Single replacements in an antibody Fv against an Actinomycetota ATP-binding protein

Target, an ATP-binding protein from Actinomycetota (possibly one domain of it): MAEAALQSAEPGVAPNGPVQLCVPPEPSMSRVARLAASGLASLAGCTVDEIEDIKIAVSEVLIALIEHGEGGRIDLEFDLARPGTVAGPHGAAFVVRGRSPVTSFALDHPDLLLCRTVLEGVCTSAEIGTVEGHAQIVAVVAMAEPN

Starting Fv, with VH and VL each numbered sequentially: VH: EVQLVESGGGLIQPGGSLRLSCVVSGFTRHKRFYSWIRQAPGKGLEWVSVIVHKGYTYYADSVKGRFTISRDSSQNTLYLQMNSLRAEDTAVYYCARLFYSRSAWGQGTLVTVSS VL: DIQMTQSPSPLSASVGDRVTITCQASQDTYFFINWYQQKPGKAPKLLIHDDFILHAGVPSRFSGSGSGTDFTFTISSLQPEDIATYYCQQAYRVPFTFGGGTKVEIK

This is the structural model for those sequences.
């Protein structure tokens, strides 16, 4: 049973449900977040190009919250969205969500406008806003279906 | 592989105008992130301009208001319109895709601004 | 703008030597530091990108390291074909500025 499952494992054996990573708002965590996202994307069967896009998206999300948040901890969530799920309206996709507590989040700041521009260049979609007392950034990278 | 080929360089007098072209060929997932980089004779590399997603453009302070980056409707050709040229604009101009691990550079085209 | 200060320039070394080039950013770049090799008359070639990852096809004698604002590029054993000018670049914030370059010469 266990040996057969290991022998039949394919790229795309990703966790059911989101993987969460809580980090302090420190620049060194950008490497930690990129490593975690890369590993999860690889397990999900993402291509090399998709993994690079995911690394960029994770970095933009985290850095925006470090620099424009209020020094609270940052909650990152990585999720593999399937076609037809609430979390994945874009077919198969890797979803990055970052949240940090704020009293305000200046969406018209030039750095956040640049963040959106970069995310729109590498992601299928991205949203930046404030949700229930948190800065929230969601980035969606479309991917090929798992085999 | 992505290939970039610049053209349109030449000798021009100060105050003149010149338009550089960069033809992009080959596979690329990140077609929307292209830059112009220049290198004056015997000097280092200087970033000049970038065009990003949805055609947003950014410029070095030294060229703002004089240079315009653009791309054609097919998005296979990148342009740099250079107006009010000065001697300090003399350089080899590279067209490049500078985006993380997907760097690709053209061979450069020389622009000489001299009386 | 993020200023990139690169040293030394120039640098002379013998074949087989360990070569070290440093680059200092005026602010944090979140490890978005690129290193390029440029030979005379040629376009720059990417050697190392974000998180000190070697670009495909680049020999393992090249490496990068650092943290915060201080970054180091190393050639573990200099080869004759490594004669070139080397540039660091921050790829974090527009404008994507370059260091001044380090010309590496034999002897």
């Amino acid at each position: 049973m266990a040996e057969a499952a290991l022998q039949s494992a394919e790229p795309g054996v990703a966790p059911n449900g989101p993987v969460q990573l809580c980090v302090p708002p420190e620049p060194s965590m950008s490497r930690v977040a990129r490593l975690a996202a890369s590993g999860l994307a690889s397990l999900a069967g993402c291509t090399v190009d998709e993994i690079e896009d995911i690394k960029i998206a994770v970095s933009e999300v985290l850095i925006a919250l470090i620099e424009h948040g209020e020094g609270g901890r940052i909650d990152l969530e990585f999720d593999l969205a399937r076609p037809g799920t609430v979390a994945g309206p874009h077919g198969a996709a890797f979803v990055v969500r970052g949240r940090s507590p704020v009293t305000s989040f200046a969406l018209d700041h030039p750095d956040l406008l640049l963040c959106r521009t970069v995310l729109e260049g590498v992601c299928t979609s991205a949203e930046i806003g404030t949700v229930e007392g948190h800065a929230q950034i969601v980035a969606v990278v479309a991917m090929a279906e798992p085999n | 592989e992505v290939q970039l080929v610049e053209s349109g360089g030449g000798l021009i007098q100060p105050g003149g105008s010149l338009r550089l072209s960069c033809v992009v060929s080959g596979f690329t997932r990140h077609k929307r992130f292209y830059s112009w980089i220049r290198q004056a004779p015997g000097k280092g590399l200087e970033w000049v301009s970038v065009i990003v997603h949805k055609g947003y453009t950014y410029y070095a302070d030294s060229v703002k208001g004089r240079f315009t980056i653009s791309r054609d409707s097919s998005q296979n050709t990148l342009y740099l319109q250079m107006n009010s040229l000065r001697a300090e604009d003399t350089a080899v101009y590279y067209c490049a895709r500078l985006f993380y691990s997907r760097s690709a550079w053209g061979q450069g085209t020389l622009v000489t601004v001299s009386s | 703008d993020i200023q990139m200060t690169q040293s030394p320039s120039p640098l002379s070394a013998s074949v087989g030597d360990r070569v070290t080039i440093t680059c200092q950013a005026s602010q944090d770049t979140y490890f978005f530091i690129n290193w390029y090799q440029q030979k005379p008359g040629k376009a720059p070639k990417l050697l190392i990108h974000d998180d000190f990852i070697l670009h495909a096809g680049v020999p393992s004698r090249f490496s990068g390291s650092g943290s915060g604002t201080d970054f180091t590029f190393t050639i573990s054993s200099l080869q004759p074909e490594d004669i070139a000018t080397y540039y660091c670049q921050q790829a974090y914030r527009v404008p994507f500025t370059f260091g001044g370059g380090t010309k590496v010469e034999i002897k």

All structures and outcomes here are computed rather than measured, so every statement about binding is a prediction.

(1) Replacing VL isoleucine 53 with threonine is strongly disfavored by the calculation. In the starting design, this CDR-L2 residue only grazes target Lys55. The variant cannot be placed reliably on the target, so its contacts are unknown, and so marginal an original contact does not explain the drop. The starting design remains the template.

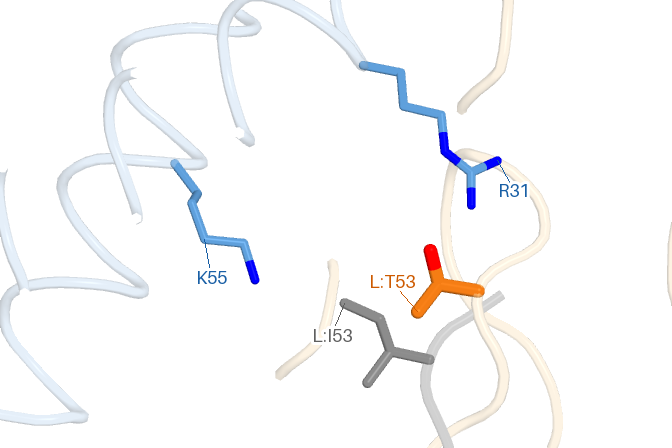
VL isoleucine 53 to threonine, with the old side chain in gray, the new one in orange, and target Arg31 and Lys55 in blue. The close-ups each come from a single predicted structure, whose polar contacts are dashed; some don't hold up in repeat predictions, and the text doesn't count them.

(2) VH serine 101 to asparagine leaves the prediction essentially unchanged. Either side chain at this CDR-H3 position hydrogen-bonds to target Glu52. Elsewhere, VH Arg102 gains a salt bridge to target Asp53 while VL Asp50 loses its bridge to target Lys55, changes that may offset each other. The template is kept.

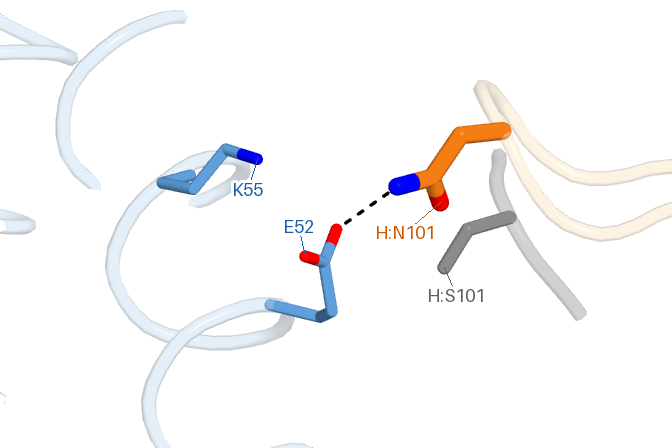
VH serine 101 to asparagine, with target Glu52 and Lys55.

(3) VH tyrosine 100 to arginine is strongly favored by the calculation. The CDR-H3 tyrosine rests against target Ile56, whereas arginine forms a salt bridge with target Glu60, suggesting that a long, positive side chain better suits this acidic surface. Other VH contacts appear: Arg29 hydrogen-bonds to the backbone of target Ala142, Phe99 meets target Val118, and Arg102 pairs with target Asp53. VL Tyr92 and Arg93 lose their polar links to target Glu67. This variant becomes the template.

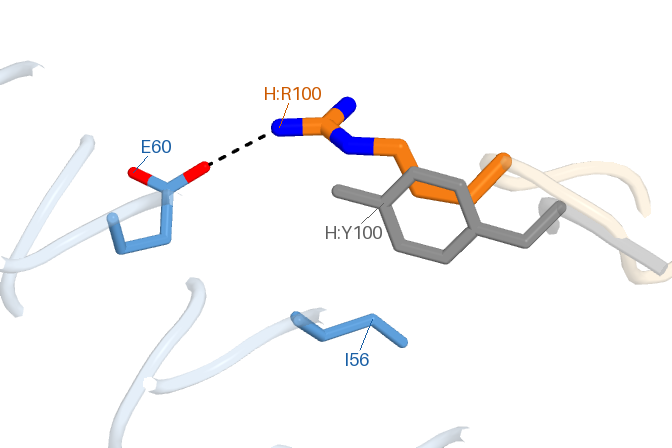
VH tyrosine 100 to arginine, with target Ile56 and Glu60.

(4) With VH phenylalanine 99 changed to leucine, the variant is disfavored. The CDR-H3 ring spans target Ile56 and Val118, but leucine reaches only Ile56. The smaller side chain probably covers this hydrophobic patch less well, and a restored hydrogen bond from VL Tyr92 to target Glu67 does not compensate. Phenylalanine stays.

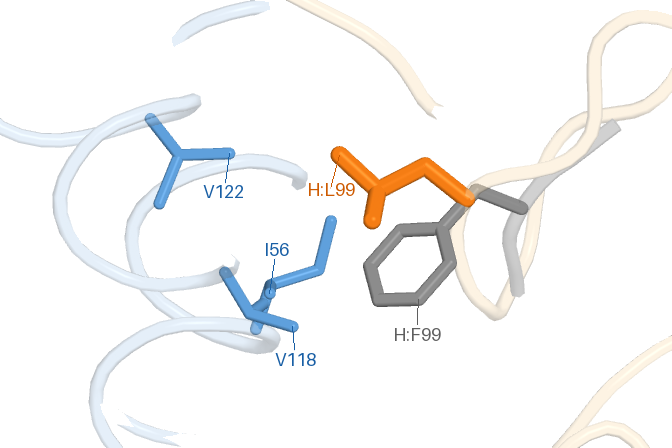
VH phenylalanine 99 to leucine, with target Ile56, Val118 and Val122.

(5) VL tyrosine 30 to serine is strongly disfavored. From CDR-L1, tyrosine lies against target Pro27, Ser30, Ile63, Ile66 and Glu67, hydrogen-bonds to that glutamate, and uses its backbone to bond with target Ser30 and Arg34. Serine keeps only the backbone bond to Arg34. Losing the broad ring contact appears to outweigh the renewed contacts of VH Arg100 with target Ile56 and of VL Tyr92 and Arg93 with target Glu67. The template is unchanged.

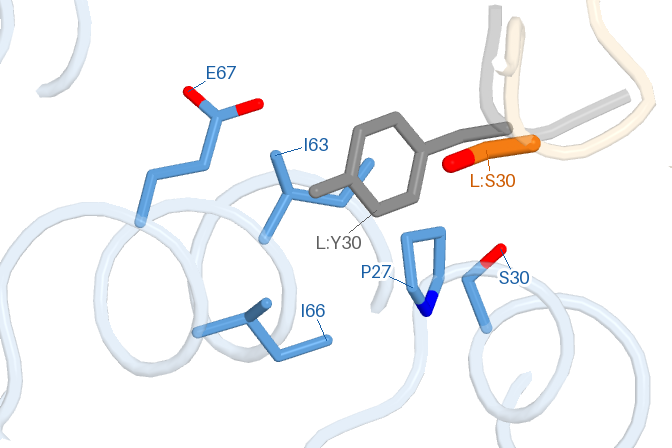
VL tyrosine 30 to serine, with target Pro27, Ser30, Ile63, Ile66 and Glu67.

(6) Changing VH valine 52 to leucine makes no clear difference. Valine, in CDR-H2, sits against target Thr117, while leucine instead brushes target Leu114. The position seems to tolerate either aliphatic shape, and the replacement is not carried forward.

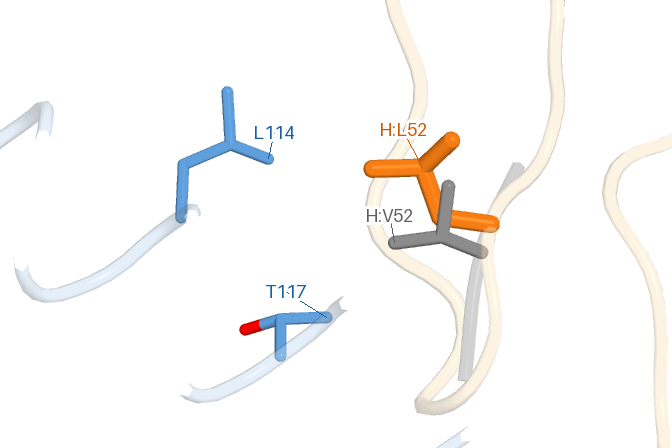
VH valine 52 to leucine, with target Leu114 and Thr117.

(7) VH tyrosine 58 to glutamate is about neutral in the calculation. This CDR-H2 tyrosine has only a glancing contact with target Leu114, and glutamate finds no lasting partner. VH His53 also loses contact with target Glu120. The tyrosine probably contributes little, but with nothing gained the template stands.

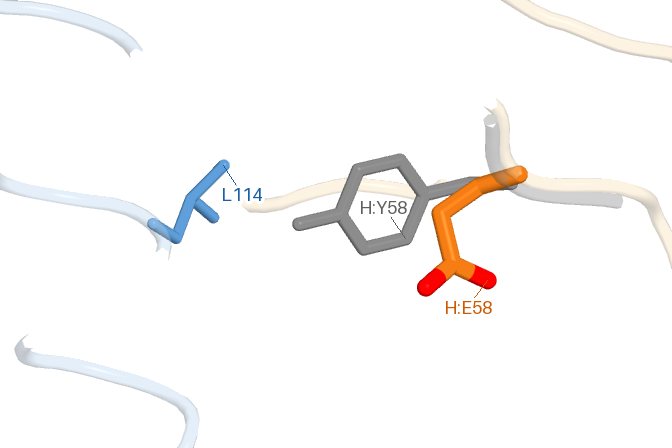
VH tyrosine 58 to glutamate, with target Leu114.

(8) Replacing VL tyrosine 92 with arginine is favored by the calculation. This CDR-L3 position trades a nonpolar contact with target Ile63 for a salt bridge with target Glu67, plausibly supplying the charge partner that the glutamate lacks after variant 3. In addition, the backbone of VH Ser101 hydrogen-bonds to target Glu52, while VH Arg102 settles against that residue and bonds to the backbone of target Asp49. This variant, carrying both new arginines, becomes the template.

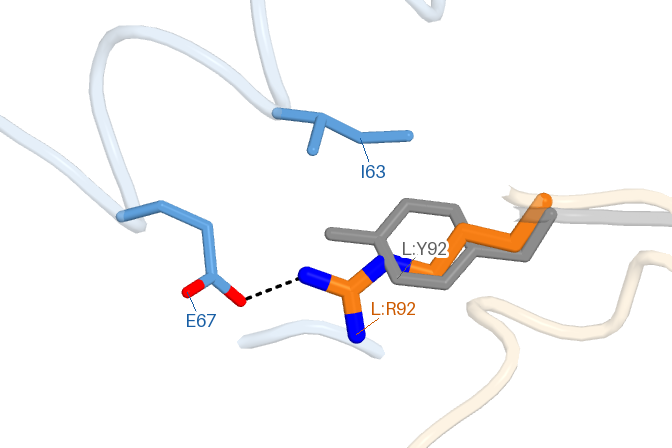
VL tyrosine 92 to arginine, with target Ile63 and Glu67.

(9) VH lysine 31 to arginine is neither favored nor disfavored. Neither side chain at this CDR-H1 position makes a persistent contact with the target, and the charge is conserved, consistent with the lack of effect. Lysine is retained.

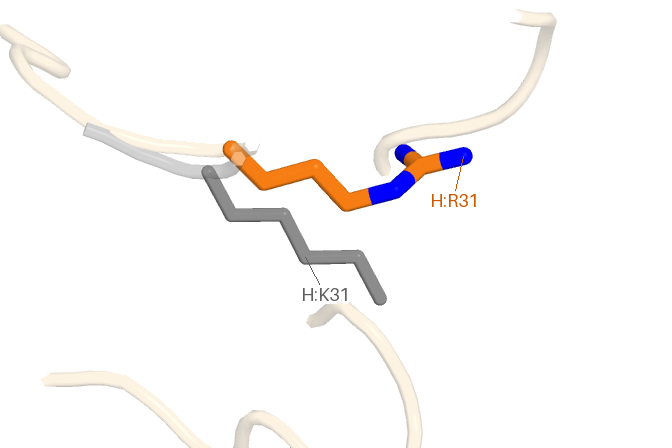
VH lysine 31 to arginine, with no target residue near enough to be drawn.

(10) When VL tyrosine 30 is changed to leucine, the calculation strongly disfavors the variant. Leucine still touches target Pro27 and Ile63, but loses Ile66, Glu67 and all the hydrogen bonds of this position. VH Arg29, Ser101 and Arg102 also lose contacts, although VH Lys54 gains a salt bridge to target Glu120. Together with the serine variant, this suggests that neither a small hydroxyl-bearing residue nor aliphatic bulk can stand in for tyrosine, which is kept.

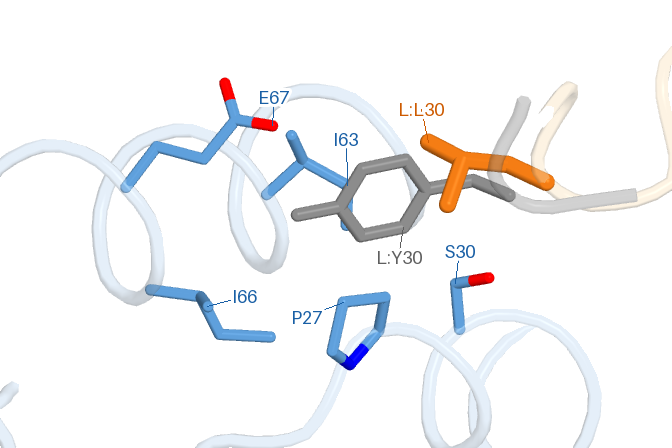
VL tyrosine 30 to leucine, with target Pro27, Ser30, Ile63, Ile66 and Glu67.

(11) VH arginine 29 to isoleucine is disfavored. The CDR-H1 arginine runs along target Asp49 and Glu50, forms salt bridges with target Glu50 and Asp53, and hydrogen-bonds to the backbone of target Ala142. Isoleucine makes no stable contact, presumably being too short and nonpolar for this acidic cluster. VH Arg32 leaves target Gly121 and pairs with target Asp53, to which VH His30 no longer bonds. The replacement is dropped.

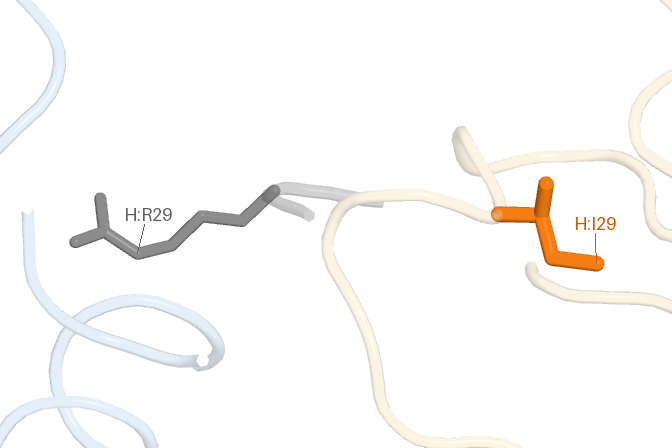
VH arginine 29 to isoleucine, with the old binder superposed on the new pose and no target residue near enough to be drawn.

(12) Changing VH histidine 53 to arginine gives a variant that the calculation disfavors. The CDR-H2 histidine lies over target Glu120 and Gly121; arginine keeps the Glu120 contact and adds a salt bridge there, but leaves Gly121. Contacts of VH Ser101 and Arg102 with target Glu52 are reduced, and VL Phe52 parts from target Arg31, while VL Val94 meets target Leu114. The new charge pair may come at the cost of overall fit, and histidine stays.

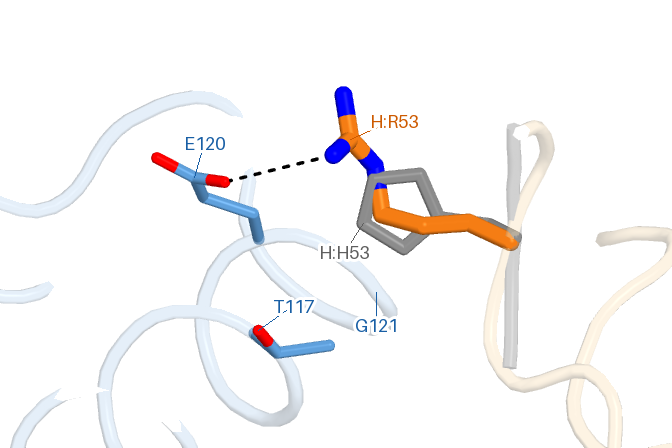
VH histidine 53 to arginine, with target Thr117, Glu120 and Gly121.

(13) VH tyrosine 56 to phenylalanine has little effect. Both rings at this CDR-H2 position rest against target Thr117, so the hydroxyl appears dispensable. VL Phe32 loses its contact with target Ile63 at no evident cost. The template keeps tyrosine.

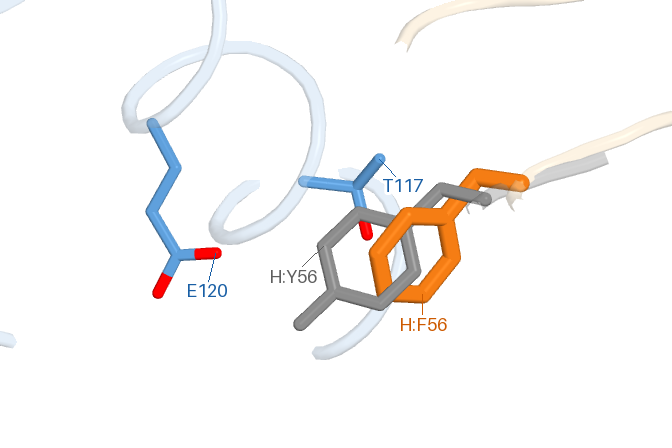
VH tyrosine 56 to phenylalanine, with target Thr117 and Glu120.

(14) VH histidine 53 to tyrosine is disfavored by the calculation. Tyrosine preserves the contacts with target Glu120 and Gly121, so local contacts do not explain the result. Elsewhere, VH Arg32 loses its hydrogen bond to the backbone of target Gly121, and VH Arg102 loosens its hold on target Asp49 and Glu52. Both tyrosine and arginine are larger than histidine, and extra bulk may shift how VH sits. The replacement is not adopted.

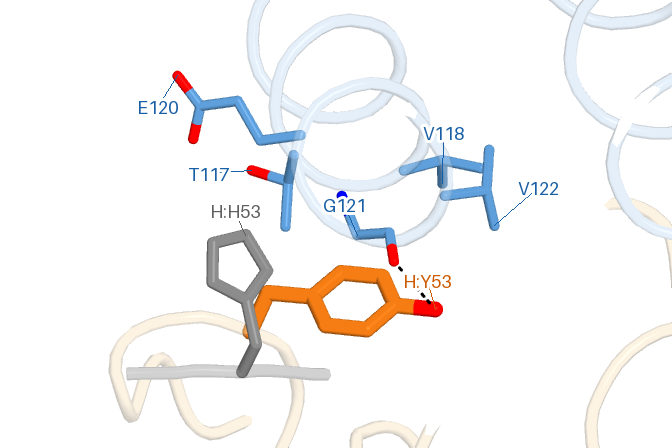
VH histidine 53 to tyrosine, with target Thr117, Val118, Glu120, Gly121 and Val122.

(15) Replacing VH tyrosine 56 with glutamine is disfavored. Glutamine maintains the contact with target Thr117 and adds a hydrogen bond to it, but VH Arg32 disengages from target Gly121 and VH Ser101 loses its backbone bond to target Glu52. Since phenylalanine is tolerated, an aromatic ring seems more useful here than a polar group. The template stands.

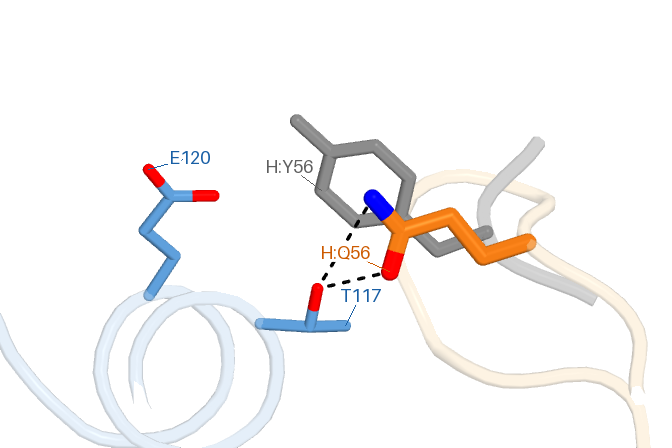
VH tyrosine 56 to glutamine, with target Thr117 and Glu120.

(16) VH serine 101 to alanine comes out about level with the template. Serine's hydrogen bonds to target Glu52 give way to simple close contact, and VL Asp51 exchanges its salt bridge with target Arg31 for a backbone hydrogen bond. With asparagine also tolerated, hydrogen bonding from this position appears optional. Serine is retained.

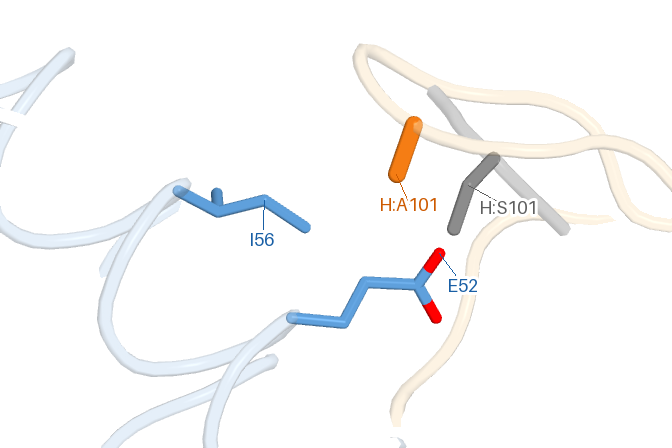
VH serine 101 to alanine, with target Glu52 and Ile56.

The best design overall is variant 8, which combines VH tyrosine 100 to arginine with VL tyrosine 92 to arginine. The calculation strongly favors it over the starting design and models its interface with confidence.

Final Fv: VH: EVQLVESGGGLIQPGGSLRLSCVVSGFTRHKRFYSWIRQAPGKGLEWVSVIVHKGYTYYADSVKGRFTISRDSSQNTLYLQMNSLRAEDTAVYYCARLFRSRSAWGQGTLVTVSS VL: DIQMTQSPSPLSASVGDRVTITCQASQDTYFFINWYQQKPGKAPKLLIHDDFILHAGVPSRFSGSGSGTDFTFTISSLQPEDIATYYCQQARRVPFTFGGGTKVEIK

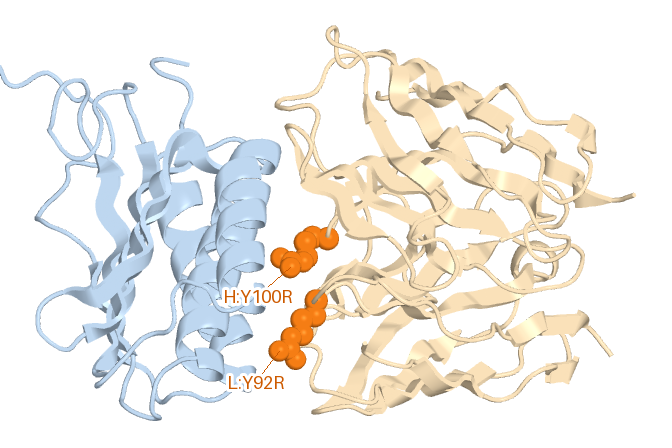
The final complex, with the target in pale blue, the binder in pale orange, and the replaced side chains VH Arg100 and VL Arg92 as orange spheres.

Against this target, the predictions favor long, positive side chains facing the acidic helical stretch from Asp49 to Glu67. VH Arg100 pairs with target Glu60, VL Arg92 with target Glu67, and VH Arg29 with target Glu50 and Asp53. VH Arg102 follows the same pattern, though its contribution is untested. The predictions also favor aromatic rings at key surface contacts: tyrosine at VL 30 against target Pro27, Ile63, Ile66 and Glu67, phenylalanine at VH 99 across target Ile56 and Val118, and either ring at VH 56 against target Thr117. VH positions 31, 52, 58 and 101 tolerate the replacements tried without benefiting from them.

The calculation argues against swapping those rings for smaller or nonaromatic side chains, making VH 29 nonpolar, enlarging VH His53 and, for unclear reasons, placing threonine at VL 53. An added salt bridge or hydrogen bond is not enough by itself, and appears to improve predicted binding only when the rest of the interface stays well seated.